Biochemist: The target is a bacterial general stress protein with an FMN-binding split barrel domain: MHHSKPAADPEQLKKDFWKALADSPFLFLQRTGESDTAVPMSPQLDKDANSAIWFFTHKKSAFAQLGPVTATFQGKGHDMFARFDGTLAVETSQERFDQFWNNFVEAWYDEGKNDPDLLFLRMDLGNAEIWNGDIGLINTAKMALGMYVEPAAEKQHVKETAL

The starting design is an 85-residue minibinder: MAKSRKEELLEELEEELESFARELRRRGIDAKFEKVRVGGTTIYFLEVETPSGRFYPFGFASSYDEDDLEMMLVALRKFRAKILR

The predicted pose of the binder on its target:
């Protein structure tokens, strides 16, 4: 049976995106407009937060400059692809830090939580393009994943001309 | 036919990461090695499921250059030693 919706439903595609990301939280992150900076990253996710994702990294990473980034995501089953933008900032919440900190994260940092190279970032999500190929059909939509929504024309211009 | 240094590093990293996942499973940790192909790039990673959630504590890509792959191999061995102690 074909999906009950004949055209792309942005709210359903948004739900499908978050489910797919949670099932396989692995993406390419790059500074916006600089595709040669794309690296694989695994975000930390909170199922109750739908406007941000988090990263542990190092101060020497390409992302220490913060600011505009673009993520590319392919779902585990290869039936969903997304490209979405956002803004990196330092996460200052100790509660969020403690939520995501564990032995595996600690193993990257020789001095643990006090490692001078530790950088804990939040990506505040912006707009996305989502493709979902279900049952031989491709559904696409552009939508905001976070609180801020840019007009579609301006988003496309910024995506093509950023950095 | 001789393998390039990069191919050797990728094979060694894959073997070591897969072996690490098996050892974690022997210790009761729900871990598995996975790889996925995205375009011309293969991503290799460790997936761990805990009561607090699923996460990916280690990974690398076939697009990394030789120097970065050498660093990842050193990092993997250090990471493995810290976790298994």
């Amino acid at each position: 049976m074909h999906h009950s919706k004949p055209a792309a439903d942005p709210e359903q595609l948004k739900k499908d995106f978050w489910k797919a990301l949670a099932d396989s939280p692995f993406l390419f992150l790059q500074r916006t407009g600089e595709s040669d900076t794309a690296v694989p990253m695994s975000p930390q996710l909170d199922k109750d937060a739908n406007s941000a994702i988090w990263f542990f990294t190092h101060k020497k990473s390409a992302f220490a400059q913060l600011g505009p980034v673009t993520a590319t995501f392919q779902g585990k089953g290869h039936d969903m692809f997304a490209r979405f933008d956002g803004t990196l900032a330092v996460e200052t919440s100790q509660e969020r830090f403690d939520q995501f900190w564990n032995n595996f994260v600690e193993a990257w940092y020789d001095e643990g939580k006090n490692d001078p190279d530790l950088l804990f970032l939040r990506m505040d999500l912006g707009n996305a393009e989502i493709w979902n190929g279900d049952i031989g059909l491709i559904n696409t939509a552009k939508m905001a994943l976070g609180m801020y929504v840019e007009p579609a024309a301006e988003k496309q211009h910024v995506k093509e001309t950023a950095l | 036919m001789a393998k390039s240094r990069k191919e050797e590093l990728l094979e060694e990293l894959e073997e070591e990461l897969e072996s690490f996942a098996r050892e974690l499973r022997r210790r009761g940790i729900d871990a598995k090695f996975e790889k996925v192909r995205v375009g011309g790039t293969t991503i290799y990673f460790l997936e761990v499921e805990t009561p607090s959630g699923r996460f990916y504590p280690f990974g690398f890509a076939s697009s990394y250059d030789e120097d970065d792959l050498e660093m990842m191999l050193v990092a993997l061995r250090k990471f493995r030693a810290k976790i298994l102690r």

Where do they meet?

Structural biologist: The binder's strands cover target F26 and F28, beside K76. A binder loop and helix 2 meet target F104, A107 and W108, with salt bridges to D110. All structures and binding outcomes here are computed predictions, not measurements.

Biochemist: Binder V48 in strand 2 rests on target F104, and loop residue F58 on target W108. Can I order V48N with F58D without losing binding?

Structural biologist: No, predicted binding drops, and the mutant has no reliable placement on the target. Polar side chains probably suit these aromatic surfaces poorly, though either substitution could be responsible.

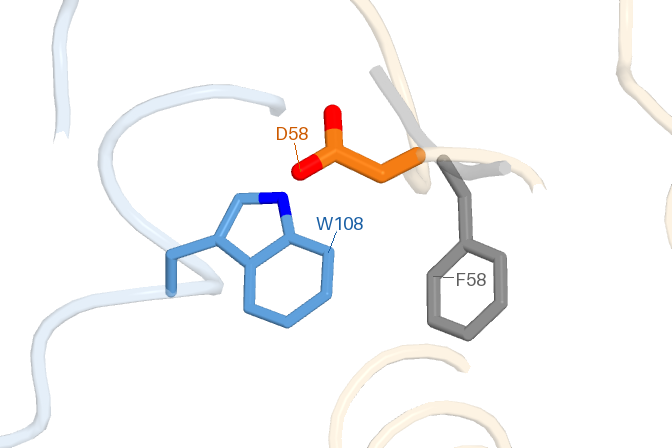
F58D beside target W108, with the old side chain gray, the new one orange and target residues blue. Here and below, any dashes link polar atoms that lie close in one sampled model; the text goes by what most predictions agree on, which may be fewer bonds.

Biochemist: Binder K82 in helix 2 touches target A107, hydrogen-bonds to its backbone and pairs with D110. How would you characterise K82M together with F58V, at the W108 contact?

Structural biologist: Unfavourable: modelled binding suffers, and no convincing complex emerges. Methionine cannot form the salt bridge and valine has less reach than phenylalanine, so both may contribute.

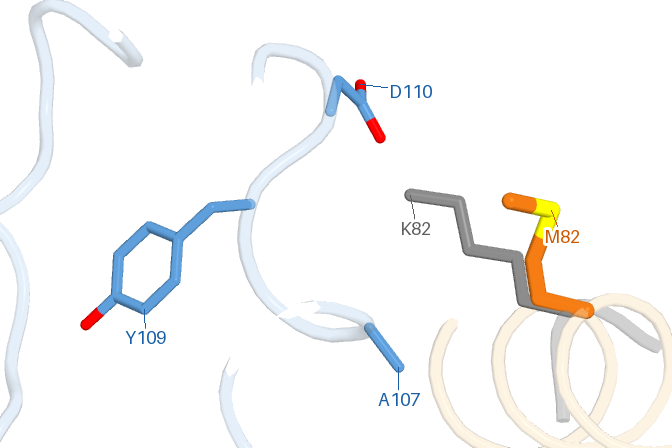
K82M with target A107, Y109 and D110.

Biochemist: Binder F45 in strand 2 lies against target F26, and F79 in helix 2 against target F104, A107 and W108. What happens to affinity with F45Y and F79L?

Structural biologist: Predicted affinity falls, and the binding geometry becomes uncertain. Burying a hydroxyl or removing a ring could be costly, but I cannot separate the two.

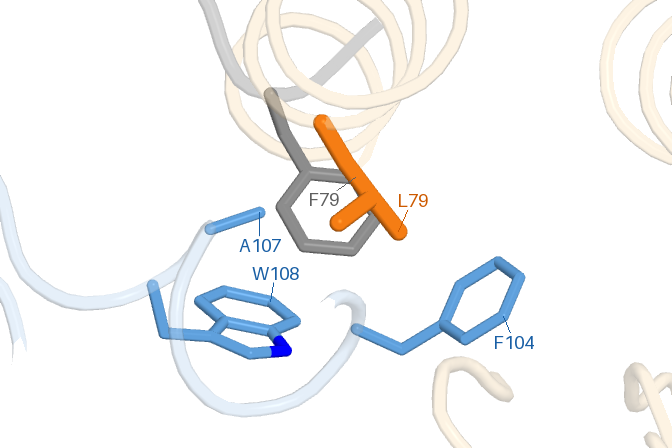
F79L with target F104, A107 and W108.

Biochemist: Binder R37 in strand 1 grazes target Q74 and H78. Loop residue P57 sits on target F104, its backbone hydrogen-bonded to W108. Do R37K and P57Q favour complex formation?

Structural biologist: It is predicted to be disfavoured, with no dependable pose. I suspect the loss of proline's rigidity, since R37K keeps its charge, but neither substitution is isolated.

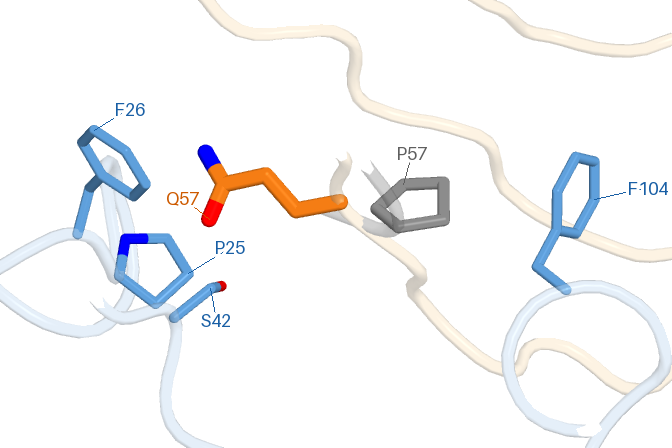
P57Q with target P25, F26, S42 and F104.

Biochemist: In binder helix 2, A75 only brushes target W108, while F79 spans target F104, A107 and W108. Suppose A75K and F79V were introduced?

Structural biologist: I expect little change in binding, so the starting design stays. V79 loses target F104, but K75 lies along W108 and hydrogen-bonds to its backbone, which may compensate.

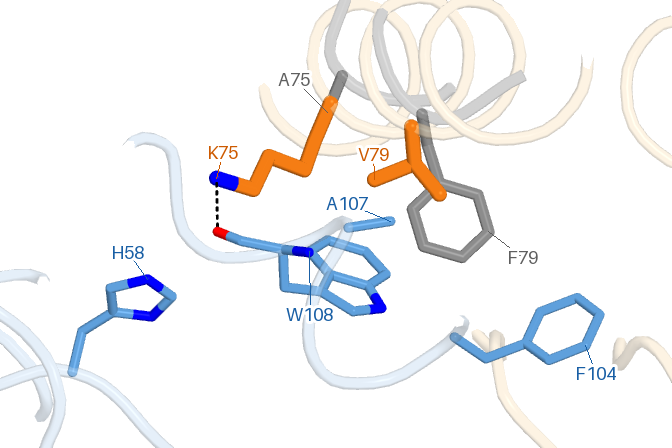
F79V and A75K with target H58, F104, A107 and W108.

Biochemist: Binder loop residue Y56 leans on target P25. Does the Y56T mutant gain or lose affinity?

Structural biologist: It gains predicted affinity and becomes the best design so far. T56 hydrogen-bonds to the backbone of target P25, touches F26 and bonds to S42 through its own backbone. Binder R54 picks up target P25, and binder F55 trades target N102 for S42 and Q44. The smaller side chain probably lets the loop settle closer.

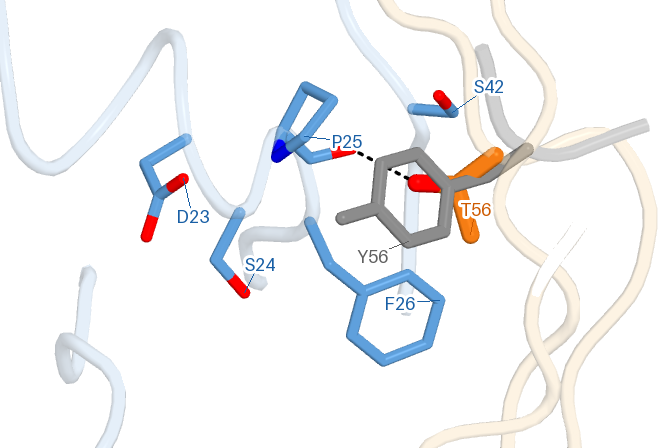
Y56T with target D23, S24, P25, F26 and S42.

Biochemist: Binder loop residue S52 contacts target F100. Keeping T56, can I safely order S52Q?

Structural biologist: No, binding is expected to drop. Q52 merely skims target Q99, and binder I29, R54 and F55 lose their contacts with target F104, P25 and S42, respectively. A longer side chain may unseat the loop.

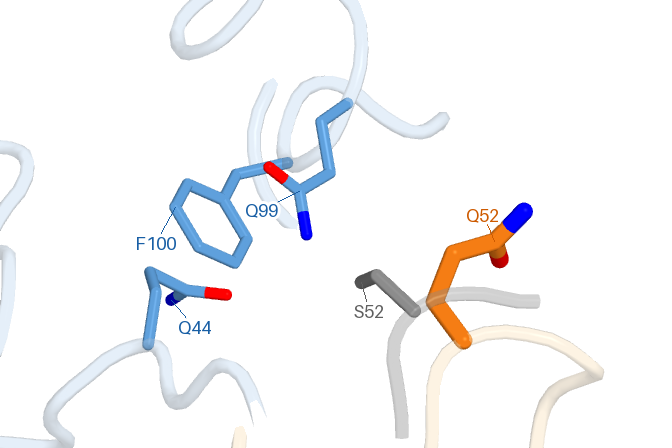
S52Q with target Q44, Q99 and F100.

Biochemist: Binder L24 in helix 1 and P57 in the loop both touch target F104, and P57 also bonds to target W108. What is the effect of L24Y with P57W?

Structural biologist: Strongly unfavourable: predicted binding suffers badly, and no trustworthy pose remains. Two bulky rings may overcrowd target F104, and losing proline may also loosen the loop.

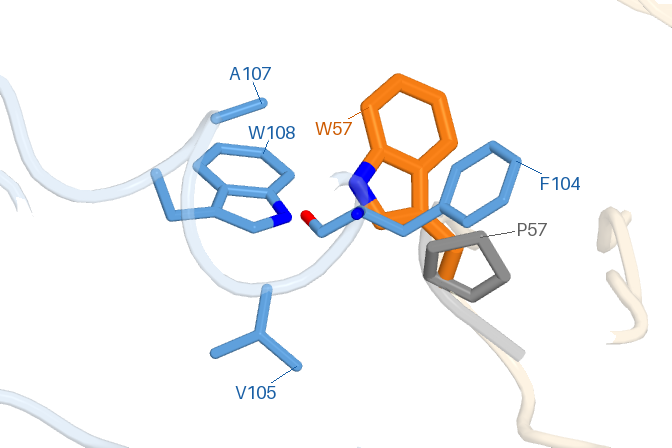
P57W with target F104, V105, A107 and W108.

Biochemist: Binder K78 in helix 2 forms a salt bridge with target D110. What does K78V do to affinity?

Structural biologist: Computed affinity holds steady, and the substitution is not kept. V78 makes no lasting target contact, so this bridge seems dispensable, perhaps because binder K82 can also pair with D110.

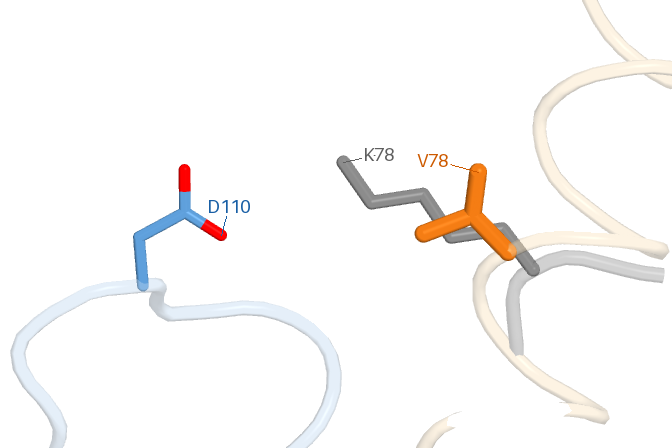
K78V with target D110.

Biochemist: Binder loop residue F55 touches target S42, Q44, F104 and V105, while I83 in helix 2 touches target F104 and A107. Is the complex favoured or disfavoured by F55M with I83V?

Structural biologist: Strongly favoured in the prediction, making this the best design so far. Both new side chains keep only target F104, while binder T56 gains packing against target P25 and a further hydrogen bond to S42. Trimming bulk may improve the loop's seating, though neither substitution can take the credit alone.

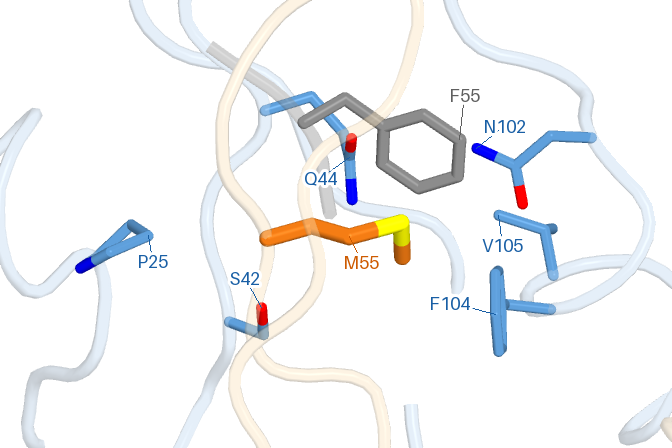
F55M with target P25, S42, Q44, N102, F104 and V105.

Biochemist: In that design, binder E34 in strand 1 pairs with target K76, and V83 rests on target F104. Suppose E34W and V83M were added?

Structural biologist: Predicted binding weakens. W34 lies against target K76 without the salt bridge, and M83 reaches target N103, F104 and A107. F104 gains binder T50 but loses binder L24. The missing charge or the extra bulk could outweigh the new contacts.

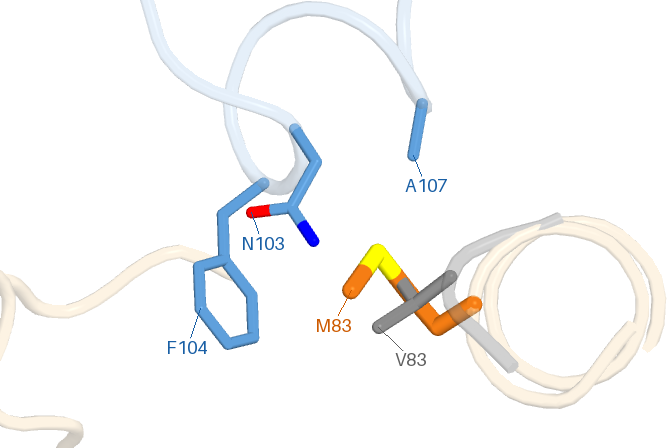
V83M with target N103, F104 and A107.

Biochemist: Binder L24 touches target F104, and loop residue Y64 now hydrogen-bonds to target T161. Does L24Y with Y64F gain or lose affinity against the best design so far?

Structural biologist: It loses a great deal of predicted affinity. Y24 keeps target F104 and bonds to N103, and F64 meets target P40, but the binder shifts and its I29 leaves F104. Both mutants containing L24Y fare very poorly, suggesting that tyrosine fits badly there, although it is never tried alone.

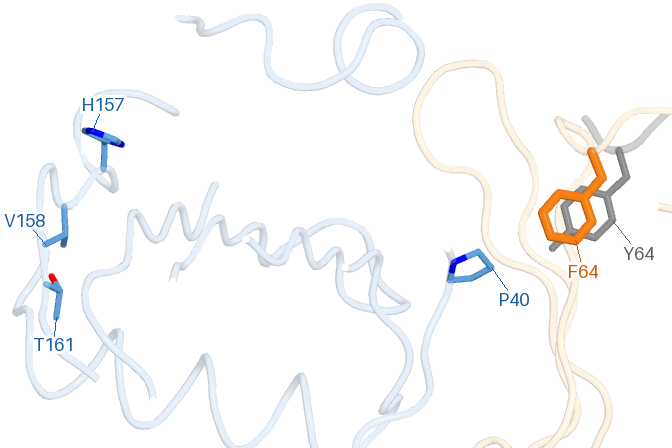
Y64F with target P40, H157, V158 and T161.

Biochemist: Binder E47 in strand 2 forms a salt bridge with target K76, and F58 covers target W108. Can I order E47Q with F58L without worrying?

Structural biologist: Yes, predicted binding holds, though neither is carried forward. Q47 hydrogen-bonds to target K76 and the D23 backbone, and L58 still covers W108. Binder I43 loses target F28, and binder T56 loses its added P25 and S42 contacts. The new hydrogen bonds may offset those losses.

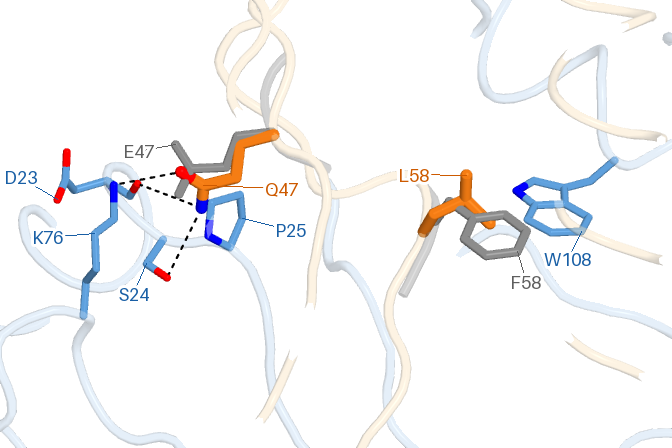
E47Q and F58L with target D23, S24, P25, K76 and W108.

Biochemist: Binder R37 lightly contacts target Q74 and H78, and K78 pairs with target D110. How would you characterise R37Y with K78R?

Structural biologist: Neutral: modelled binding is essentially unaltered, so neither is kept. The pose moves, but R78 preserves the bridge and Y37 only grazes target H78. Both side chains seem peripheral.

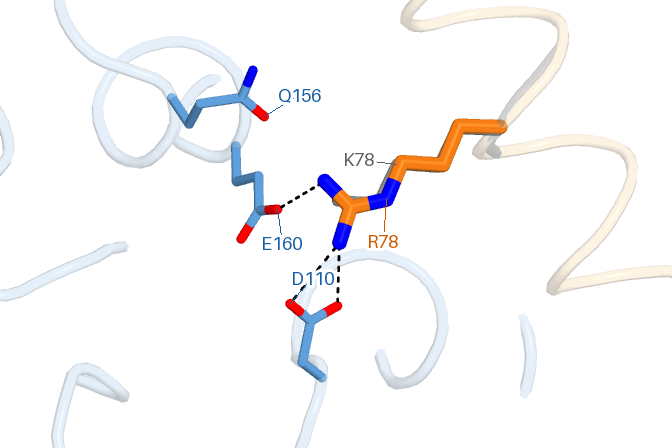
K78R with target D110, Q156 and E160.

Biochemist: Binder M72 in helix 2 has no stable target contact. What happens to affinity when M72F accompanies K78R at the D110 bridge?

Structural biologist: Predicted affinity stays level, and the best design so far stands. The binder shifts and R78 still pairs with target D110. F72 finds no consistent partner, which probably explains why its ring adds nothing.

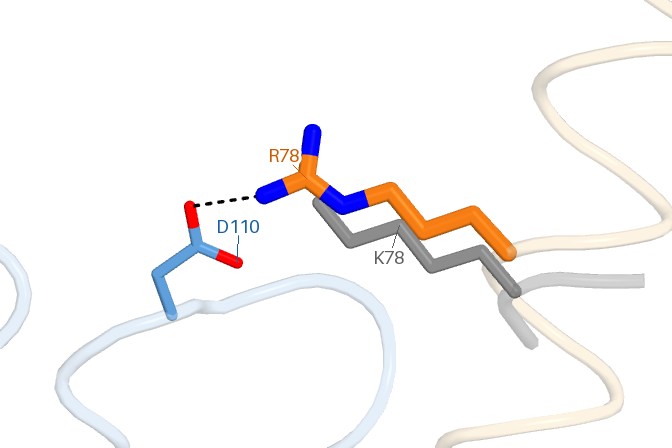
K78R with target D110.

Biochemist: Binder E34 pairs with target K76, and F79 contacts target F104, A107 and W108. Do E34M and F79L favour the complex?

Structural biologist: They disfavour it in the prediction. M34 touches target K76 without a charge, and L79 loses F104, although binder T50, M55 and A75 gain target N102, V105 and W108, respectively. Both mutants lacking E34 do worse, as do both containing F79L, so either could matter.

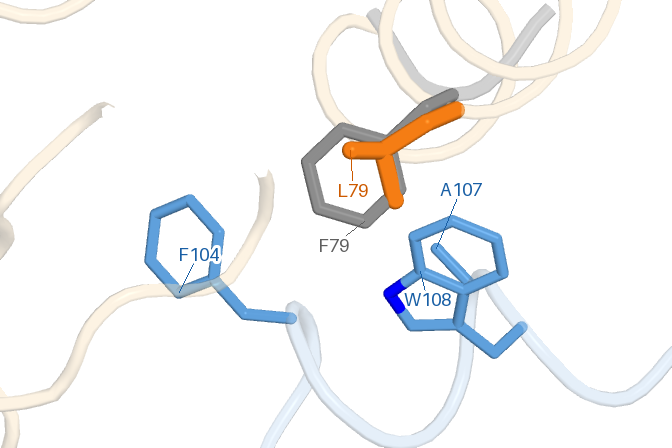
F79L with target F104, A107 and W108.

Biochemist: Binder loop residue R54 touches target P25 and holds D23 by a salt bridge and a bond to its backbone, though it sits near the like-charged K76. Binder Y64 bonds to target T161. Suppose R54A and Y64F were introduced?

Structural biologist: I would expect weaker binding. A54 scarcely reaches target A22 and P25, and F64 has no persistent contact, though binder V36 gains target H78. Losing the grip on D23 plausibly costs more than relieving the repulsion gains, but Y64F may contribute.

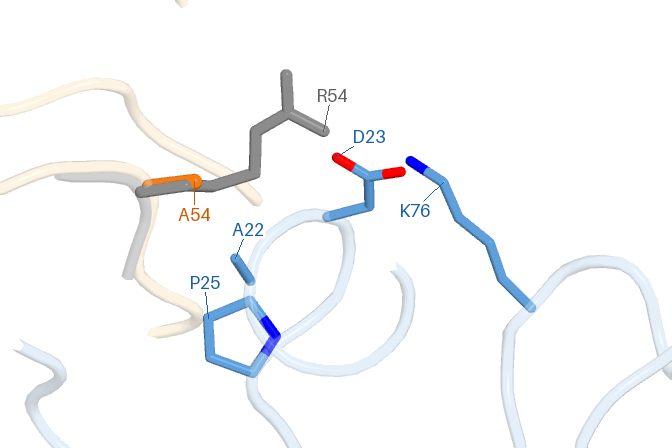
R54A with target A22, D23, P25 and K76.

Biochemist: Binder V38 in strand 1 now just brushes target Q74, and A61 in strand 3 has no steady partner. Does V38Y with A61L gain or lose affinity?

Structural biologist: It gains predicted affinity, and both are kept. Y38 lies against target F28 and Q74, L61 also reaches F28, and the backbone of binder R37 bonds to Q74. Binder R54 loses target P25, and binder M55 loses target F104. Covering F28 more fully is the likely benefit, from either substitution or both.

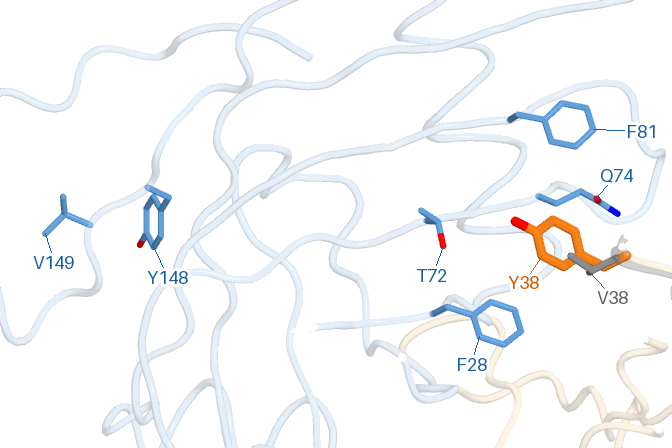
V38Y with target F28, T72, Q74, F81, Y148 and V149.

Biochemist: Which design is best overall?

Structural biologist: The one carrying V38Y, F55M, Y56T, A61L and I83V, which has a confidently modelled interface and is predicted to bind far better than the start: MAKSRKEELLEELEEELESFARELRRRGIDAKFEKVRYGGTTIYFLEVETPSGRMTPFGFLSSYDEDDLEMMLVALRKFRAKVLR

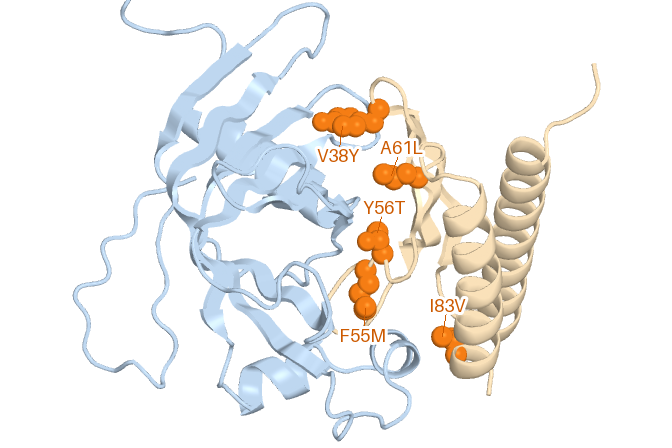
The final complex, with the target pale blue, the binder pale orange and side chains that differ from the start as orange spheres.

Biochemist: What does this target want from a binder?

Structural biologist: The predictions favour hydrophobic cover over two aromatic patches. Target F26 and F28 take binder Y38, I43, F45 and L61, and added bulk around F28 appears welcome. Target F104, A107 and W108 take binder L24, I29, V48, P57, F58, F79 and V83, where fit seems to matter more than size. Between the patches, they favour threonine at binder position 56, hydrogen-bonding to target P25 and S42, along with the pairing of M55 and V83.

At the edges, they favour keeping binder E34 opposite target K76, R54 opposite target D23, and K82 opposite target D110. Binder positions 37, 47, 72 and 78 look more tolerant. The things to avoid are glutamine at 52 and, on the less certain evidence of paired substitutions, tyrosine at 24, replacing P57, and polar side chains at 48 and 58.